# Supplementary Note: Computed Effects of Sequence Changes in a Nanobody Against a Histidine Phosphatase Family Protein

The target is a histidine phosphatase family protein from Gammaproteobacteria.

Target sequence (possibly one domain of the protein): MKPIHLTLICHARTEAQRVGRFALDDDPLRDPPSSLIELSTTTRCLTAPELRARQTAESLNATLDQGLRDCDLGSWKGQPLKQLDERELHAWLTDPQATPHGGESIAALCQRVAHWMDSALSEGDWIAVTHPFVIRAAMLHALGAPIESFHRIDVPPLARVRLSHYGQWRLQLG

Starting nanobody, numbered sequentially along the chain: DVQLVESGGGLVQPGGSLRLSCAASESIPPDALLAWYRQGPGEQRELVAVIAKYDSTLYADSVKGRFTISRDNAKNMVYLLMSNLRPEDTAVYYCNRYKGSPWGQGTQVTVSS

Here is the predicted structure of the unmutated complex.
Amino acid sequence: MKPIHLTLICHARTEAQRVGRFALDDDPLRDPPSSLIELSTTTRCLTAPELRARQTAESLNATLDQGLRDCDLGSWKGQPLKQLDERELHAWLTDPQATPHGGESIAALCQRVAHWMDSALSEGDWIAVTHPFVIRAAMLHALGAPIESFHRIDVPPLARVRLSHYGQWRLQLG
Amino acid sequence: DVQLVESGGGLVQPGGSLRLSCAASESIPPDALLAWYRQGPGEQRELVAVIAKYDSTLYADSVKGRFTISRDNAKNMVYLLMSNLRPEDTAVYYCNRYKGSPWGQGTQVTVSS
Repeated sequence: MKPIHLTLICHARTEAQRVGRFALDDDPLRDPPSSLIELSTTTRCLTAPELRARQTAESLNATLDQGLRDCDLGSWKGQPLKQLDERELHAWLTDPQATPHGGESIAALCQRVAHWMDSALSEGDWIAVTHPFVIRAAMLHALGAPIESFHRIDVPPLARVRLSHYGQWRLQLG
Repeated sequence: DVQLVESGGGLVQPGGSLRLSCAASESIPPDALLAWYRQGPGEQRELVAVIAKYDSTLYADSVKGRFTISRDNAKNMVYLLMSNLRPEDTAVYYCNRYKGSPWGQGTQVTVSS
């Protein structure tokens, strides 16, 4: 049995991030993407469907994978962080089952990403371009971390997270 | 209503660190969201960080990994630890309840060599 090696890459910087609003599916990258460094010709590449992920992955000839799609933030899409309803924001920050925006709860996102990690990949080397929330969920699953840790993981643009699976997931630094 | 007063600003070189403090006049309701905002020259006030009950937090992307919001309930204090400061962090920083009013005087942070 050979291991799975999965490198998750956060999409590059967007204007939404600069101005402090939630993303829209068709938000483009702020700057033209530069080439990502490929690891080898045997590495298989995936991308989330949203434009910002596809543009980040442009040089990788990546295949679309719907399991990598961003958290569905419902009515919060495009909204400035500073303009959310206070009770809605409180619920979202303190209850992982809450769906104040009508989309995916943090718990639902974590379940979707865990399922994807455990079922979508064959042995070998993978690169997947995706979103901060998906990467947070993936790290929680790999480490068996409590869901409350979701809000304590910061994922900057182009961050790389290396994971491996041989019987169980492991997080690899560096 | 609880009054919140900011302090701890100053002049700092790029790469430096600074801790801002926010003193509450009385106990803050346990379910209140507390926040730091900032307003740079000619810019709109922007949200920097929010802290909820049980220390759950939200950060603006521009400060993630560099700034940490915290609170000390025994002292009725909220803090913003800023590290690896950049010239674009130059602003007046305000502490308030999330979407609260009125605004205090703020505390000036200037990052320049």

Every structure described here, and every gain, loss or lack of effect, was computed rather than measured.

1. The first variant carried Ser56Asp + Tyr98Asn and was compared with the starting design, the first current lead. In that lead, the Ser56 side chain hydrogen-bonded to the backbone of the target's Leu93 and rested against that residue. Tyr98 hydrogen-bonded through its side chain to the backbone of target Leu81 and Leu84, and lay against Lys82, Leu84, Glu86 and Leu89. As for Ser56Asp + Tyr98Asn, binding to the target was predicted to get much worse, and the lead was kept. Neither new residue could be placed reliably. Asn98 lacks the aromatic ring that covered several target residues, a plausible cause, though the effect of Asp56 cannot be separated from it.

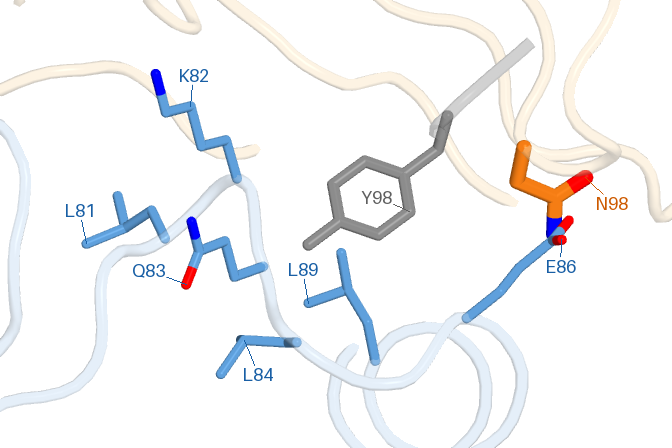
Close-up of Tyr98Asn laid onto the earlier design's pose, with the old side chain in gray, the new one in orange and target residues including Leu81, Lys82, Leu84, Glu86 and Leu89 in blue. These views use one predicted model apiece and draw its polar contacts as dashes; some don't hold up in repeat predictions, and the text doesn't count them.

2. The next variant combined Ser56Ile + Leu58Met. Ser56 had the contacts with target Leu93 described above, and Leu58 lay against target Leu81. Predicted binding affinity following Ser56Ile + Leu58Met turned out much lower, so neither change was carried forward. The model gave no dependable position for either residue. Isoleucine cannot replace the hydrogen bond made by the serine side chain, which may have contributed; the pair leaves the role of Met58 open.

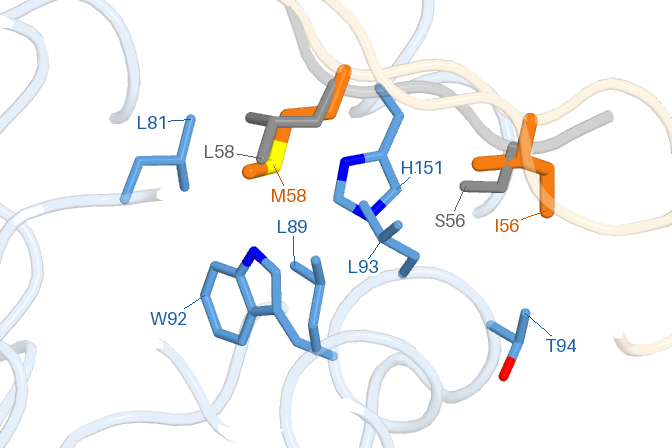
Close-up of Ser56Ile + Leu58Met, with target residues including Leu81, Leu89, Trp92, Leu93 and His151.

3. This variant paired Thr57Ala + Leu58Met. In the lead, Thr57 made only slight contact with target Leu93 and His151, while Leu58 touched Leu81. After Thr57Ala + Leu58Met, the binder was predicted to hold on to the target more tightly than the current lead did, and the variant became the new lead. Ala57 kept the same light contacts, while Met58 reached Leu81, Leu89 and Leu93. Elsewhere, binder Lys53 came to rest against target Thr94, and Tyr98 gained a hydrogen bond to the backbone of Lys82. The long, flexible methionine probably suits this greasy patch, but the two changes were not tested apart.

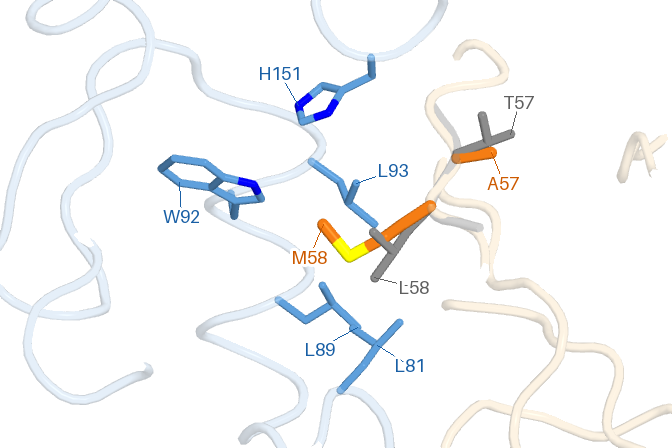
Close-up of Thr57Ala + Leu58Met, with target residues Leu81, Leu89, Trp92, Leu93 and His151.

4. Leu33Ser + Ser56Arg was then built on the new lead. Leu33 lay against target Glu86, Leu89 and His90, and Ser56 still hydrogen-bonded to the backbone of Leu93. As for Leu33Ser + Ser56Arg, binding to the target was predicted to become much worse, and the lead did not change. No trustworthy placement emerged for either residue. Serine is smaller and more polar than leucine, so lost hydrophobic contact is one likely factor; the bulky, charged Arg56 may be another.

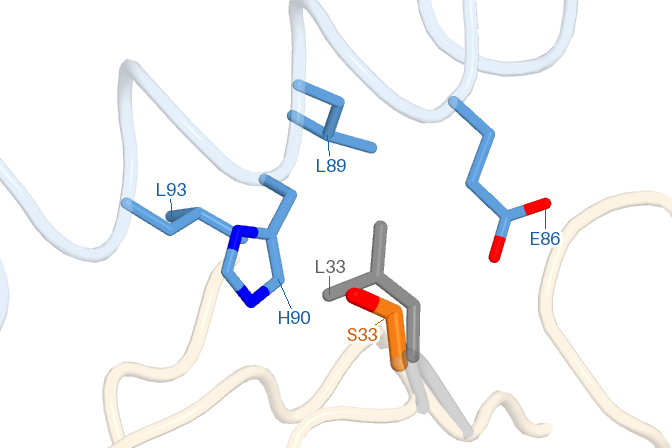
Close-up of Leu33Ser laid onto the earlier design's pose, with target residues Glu86, Leu89, His90 and Leu93.

5. Leu33Arg + Ala52Leu again altered Leu33, this time together with Ala52, a small residue resting against target Leu93. Predicted binding affinity following Leu33Arg + Ala52Leu turned out much lower, and both changes were dropped. The new side chains had no reliable modelled position. Arginine could in principle attract target Glu86, but it would also bring a charge close to Leu89, which may outweigh any benefit. Whether the larger Leu52 did harm is unresolved.

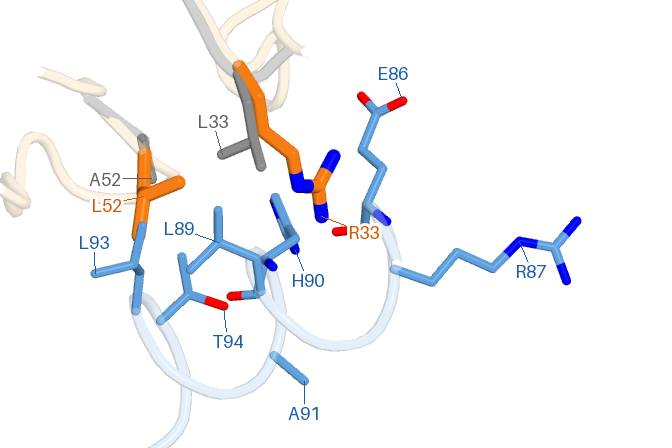
Close-up of Leu33Arg + Ala52Leu laid onto the earlier design's pose, with target residues including Glu86, Leu89, His90 and Leu93.

6. The single change Ala32Thr fell beside Leu33, at a residue with no steady contact with the target. After Ala32Thr, the binder was predicted to hold on to the target more tightly than the current lead did, and the change was carried forward. Thr32 made no steady contact either, so the contacts do not explain the gain.

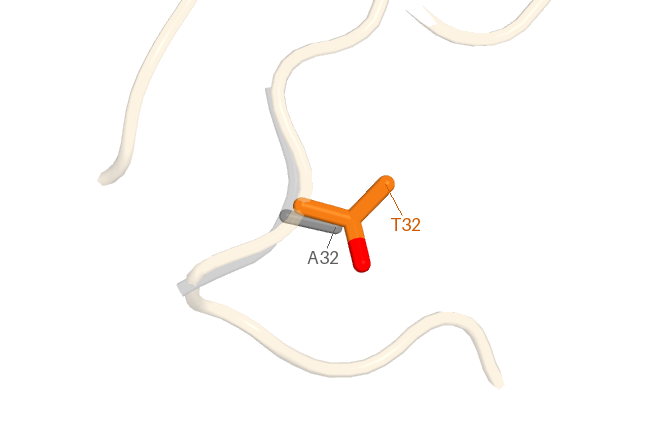
Close-up of Ala32Thr, where no target residue is close enough to be drawn.

7. Asp31Asn + Ser56Ala changed two positions in the new lead. Asp31 lightly touched target His90, and Ser56 had both its hydrogen bond to the Leu93 backbone and its contact with that residue. As for Asp31Asn + Ser56Ala, binding to the target was predicted to get worse, though the fall was not among the large ones. The lead stood. Asn31 still brushed His90, and Ala56 still touched Leu93 but without the hydrogen bond. That loss is a reasonable explanation, although removing the charge at position 31 could also have contributed.

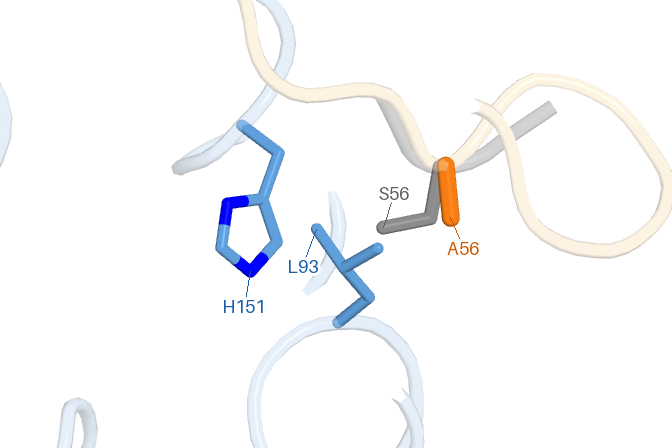
Close-up of Ser56Ala, with target residues Leu93 and His151.

8. Asp31Ser tested position 31 alone, where the aspartate lightly touched target His90. Predicted binding affinity following Asp31Ser turned out much lower, and Asp31 was retained. Ser31 kept a similar slight contact, so contacts alone do not account for the drop. One possibility is the loss of a negative charge near a histidine, which can carry a positive one.

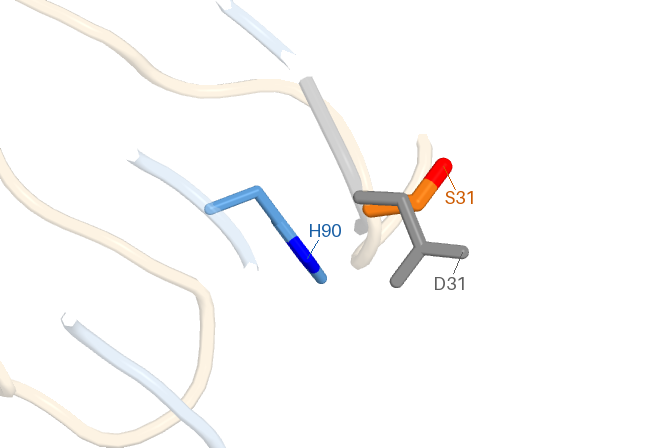
Close-up of Asp31Ser, with target residue His90.

9. Asp31Thr + Leu33Lys changed two residues that both touched target His90, Leu33 also lying against Glu86 and Leu89. After Asp31Thr + Leu33Lys, the binder was predicted to hold on to the target far more loosely than the current lead did, and the lead was unchanged. Neither residue was placed with confidence. Lysine puts a charge where leucine had offered a hydrophobic surface, a likely problem, but the loss of Asp31 may have added to it.

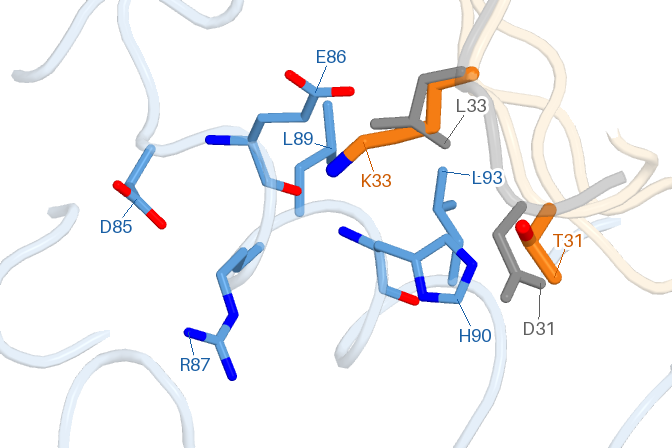
Close-up of Asp31Thr + Leu33Lys laid onto the earlier design's pose, with target residues including Glu86, Leu89 and His90.

10. Lys99Met was made alone. In the lead, the Lys99 side chain hydrogen-bonded to the backbone of target Leu84 and lay against Gln83. As for Lys99Met, binding to the target was predicted to become much worse, and lysine was kept. Met99 had no dependable modelled position. Methionine has comparable length but no charged amino group with which to replace the hydrogen bond, which probably matters here.

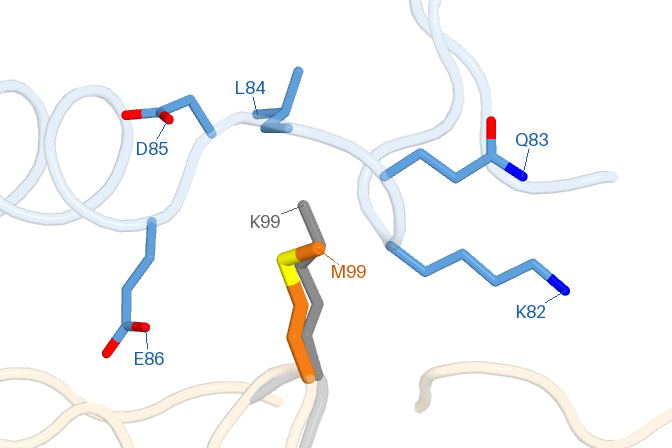
Close-up of Lys99Met laid onto the earlier design's pose, with target residues Lys82, Gln83, Leu84, Asp85 and Glu86.

11. Ser56Val isolated position 56, where serine hydrogen-bonded to the backbone of target Leu93 and rested against it. Predicted binding affinity following Ser56Val turned out much lower, so the lead remained as it was. Val56 touched both Leu93 and His151, yet the hydrogen bond was gone. The added contact apparently did not make up for that loss.

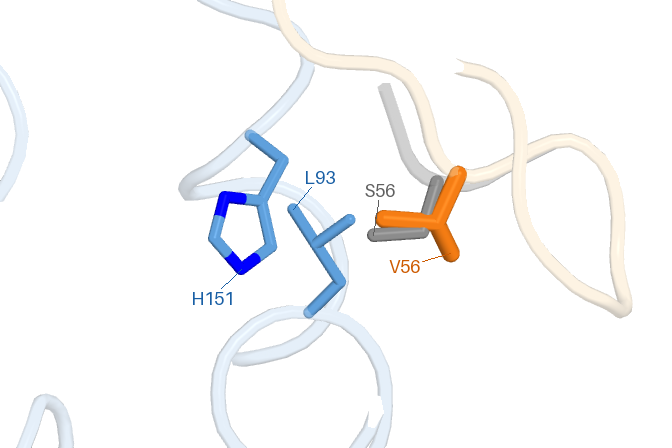
Close-up of Ser56Val, with target residues Leu93 and His151.

12. Asp31Asn + Tyr98Ile returned to two earlier positions. Asp31 grazed target His90; the Tyr98 side chain hydrogen-bonded to the backbone of Leu81, Lys82 and Leu84, and lay against Lys82, Glu86 and Leu89. After Asp31Asn + Tyr98Ile, the binder was predicted to hold on to the target far more loosely than the current lead did, and neither change was kept. Both placements were unreliable. Isoleucine is hydrophobic but has neither the ring nor the hydroxyl of tyrosine, a probable cause, with Asn31 a possible contributor.

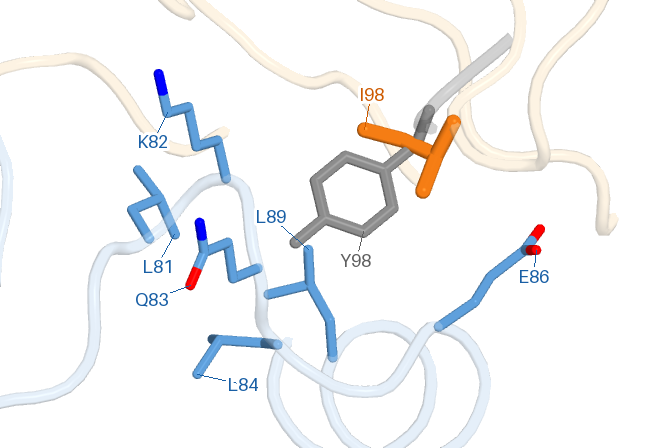
Close-up of Tyr98Ile laid onto the earlier design's pose, with target residues including Leu81, Lys82, Leu84, Glu86 and Leu89.

13. Asp31Asn + Ala57Val joined the slight His90 contact of Asp31 with position 57, where alanine lightly touched target Leu93 and His151. As for Asp31Asn + Ala57Val, binding to the target was predicted to get much worse, and the lead was retained. The model placed neither residue confidently. Valine's extra bulk may fit poorly, but Asn31 could equally be responsible.

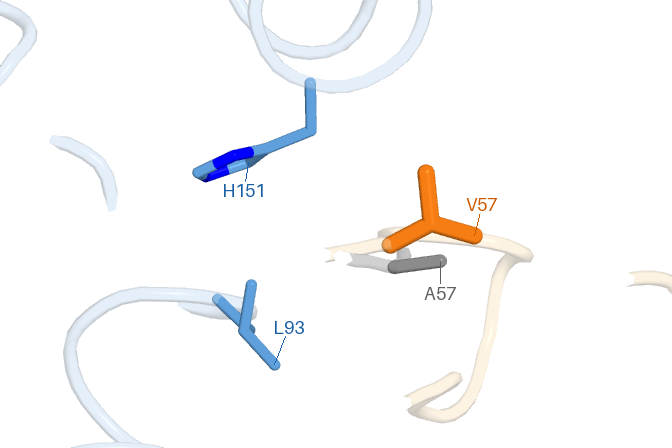
Close-up of Ala57Val, with target residues Leu93 and His151.

14. Ala57Tyr + Lys99Gln changed the lightly touching Ala57 together with Lys99, which still hydrogen-bonded to the Leu84 backbone and lay against target Gln83. Predicted binding affinity following Ala57Tyr + Lys99Gln turned out much lower, and the variant was set aside. No reliable position was obtained for either residue. Glutamine is polar but shorter than lysine and uncharged, while Tyr57 is far larger than alanine; either could be at fault.

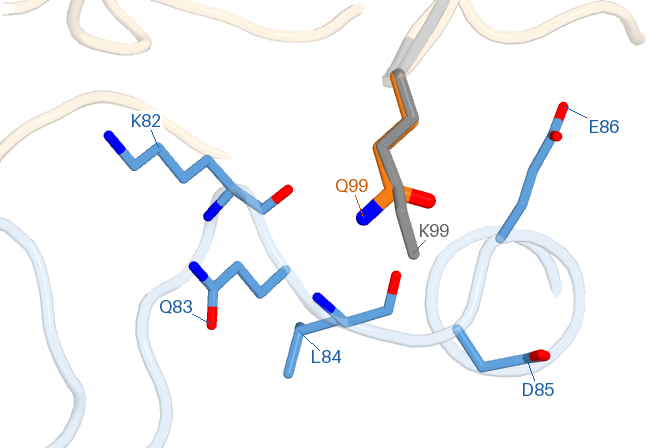
Close-up of Lys99Gln laid onto the earlier design's pose, with target residues Lys82, Gln83, Leu84, Asp85 and Glu86.

15. Tyr54Gly + Asp55Asn altered neighboring residues at the edge of the interface. Tyr54 had only a slight contact with target Arg152, and Asp55 had none that was steady. After Tyr54Gly + Asp55Asn, the binder was predicted to hold on to the target more tightly than the current lead did, and both changes were adopted. Neither new residue made a steady contact. Met58 gained contact with target Phe22 but lost Leu89, and Lys99 no longer lay against Gln83. These mixed shifts do not clearly explain the gain.

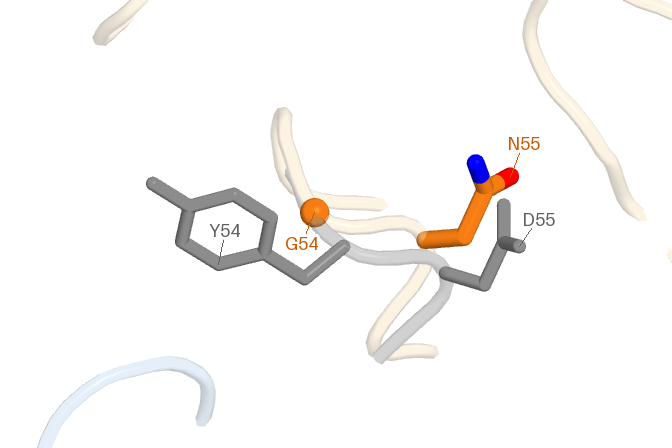
Close-up of Tyr54Gly + Asp55Asn, where no target residue is close enough to be drawn.

This last variant was the best overall, with predicted binding much stronger than that of the starting design. It combines Ala32Thr, Tyr54Gly, Asp55Asn, Thr57Ala and Leu58Met.

Final nanobody: DVQLVESGGGLVQPGGSLRLSCAASESIPPDTLLAWYRQGPGEQRELVAVIAKGNSAMYADSVKGRFTISRDNAKNMVYLLMSNLRPEDTAVYYCNRYKGSPWGQGTQVTVSS

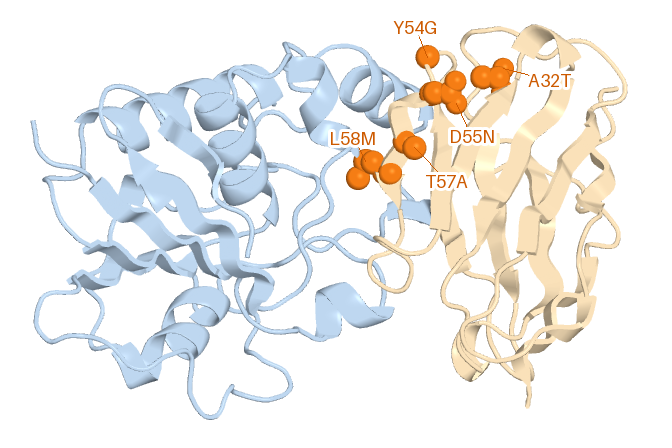
The whole final complex, with the target in pale blue, the binder in pale orange and the side chains that differ from the start shown as orange spheres.

Taken together, the predictions favor a binder with a hydrophobic core and a few well-placed polar groups. Position 33 favors leucine against target Glu86, Leu89 and His90; serine, arginine and lysine all accompanied large losses, though always beside another change. Position 98 favors tyrosine, whose ring and hydroxyl both engage the Leu81 to Leu89 stretch; asparagine and isoleucine fared badly, again in pairs. At position 58, methionine is favored alongside Ala57, where it reaches several hydrophobic target residues.

Position 56 calls for a small side chain that can hydrogen-bond to the Leu93 backbone. Valine alone was much worse, and the pairs containing alanine, aspartate, isoleucine or arginine also lost ground. Lysine is favored at position 99, given the large loss with methionine alone. Aspartate is favored at position 31, where serine alone was costly despite similar contact. Alanine seems suitable at position 57, while the evidence against bulkier valine and tyrosine is confounded by their partner changes.

The predictions therefore advise against placing charge at position 33, removing the hydrogen-bonding groups at 56 and 99, or giving up the tyrosine at 98. They also leave room for gains away from direct contact, as with Thr32 and the Gly54 and Asn55 pair, for reasons the modelled contacts do not reveal.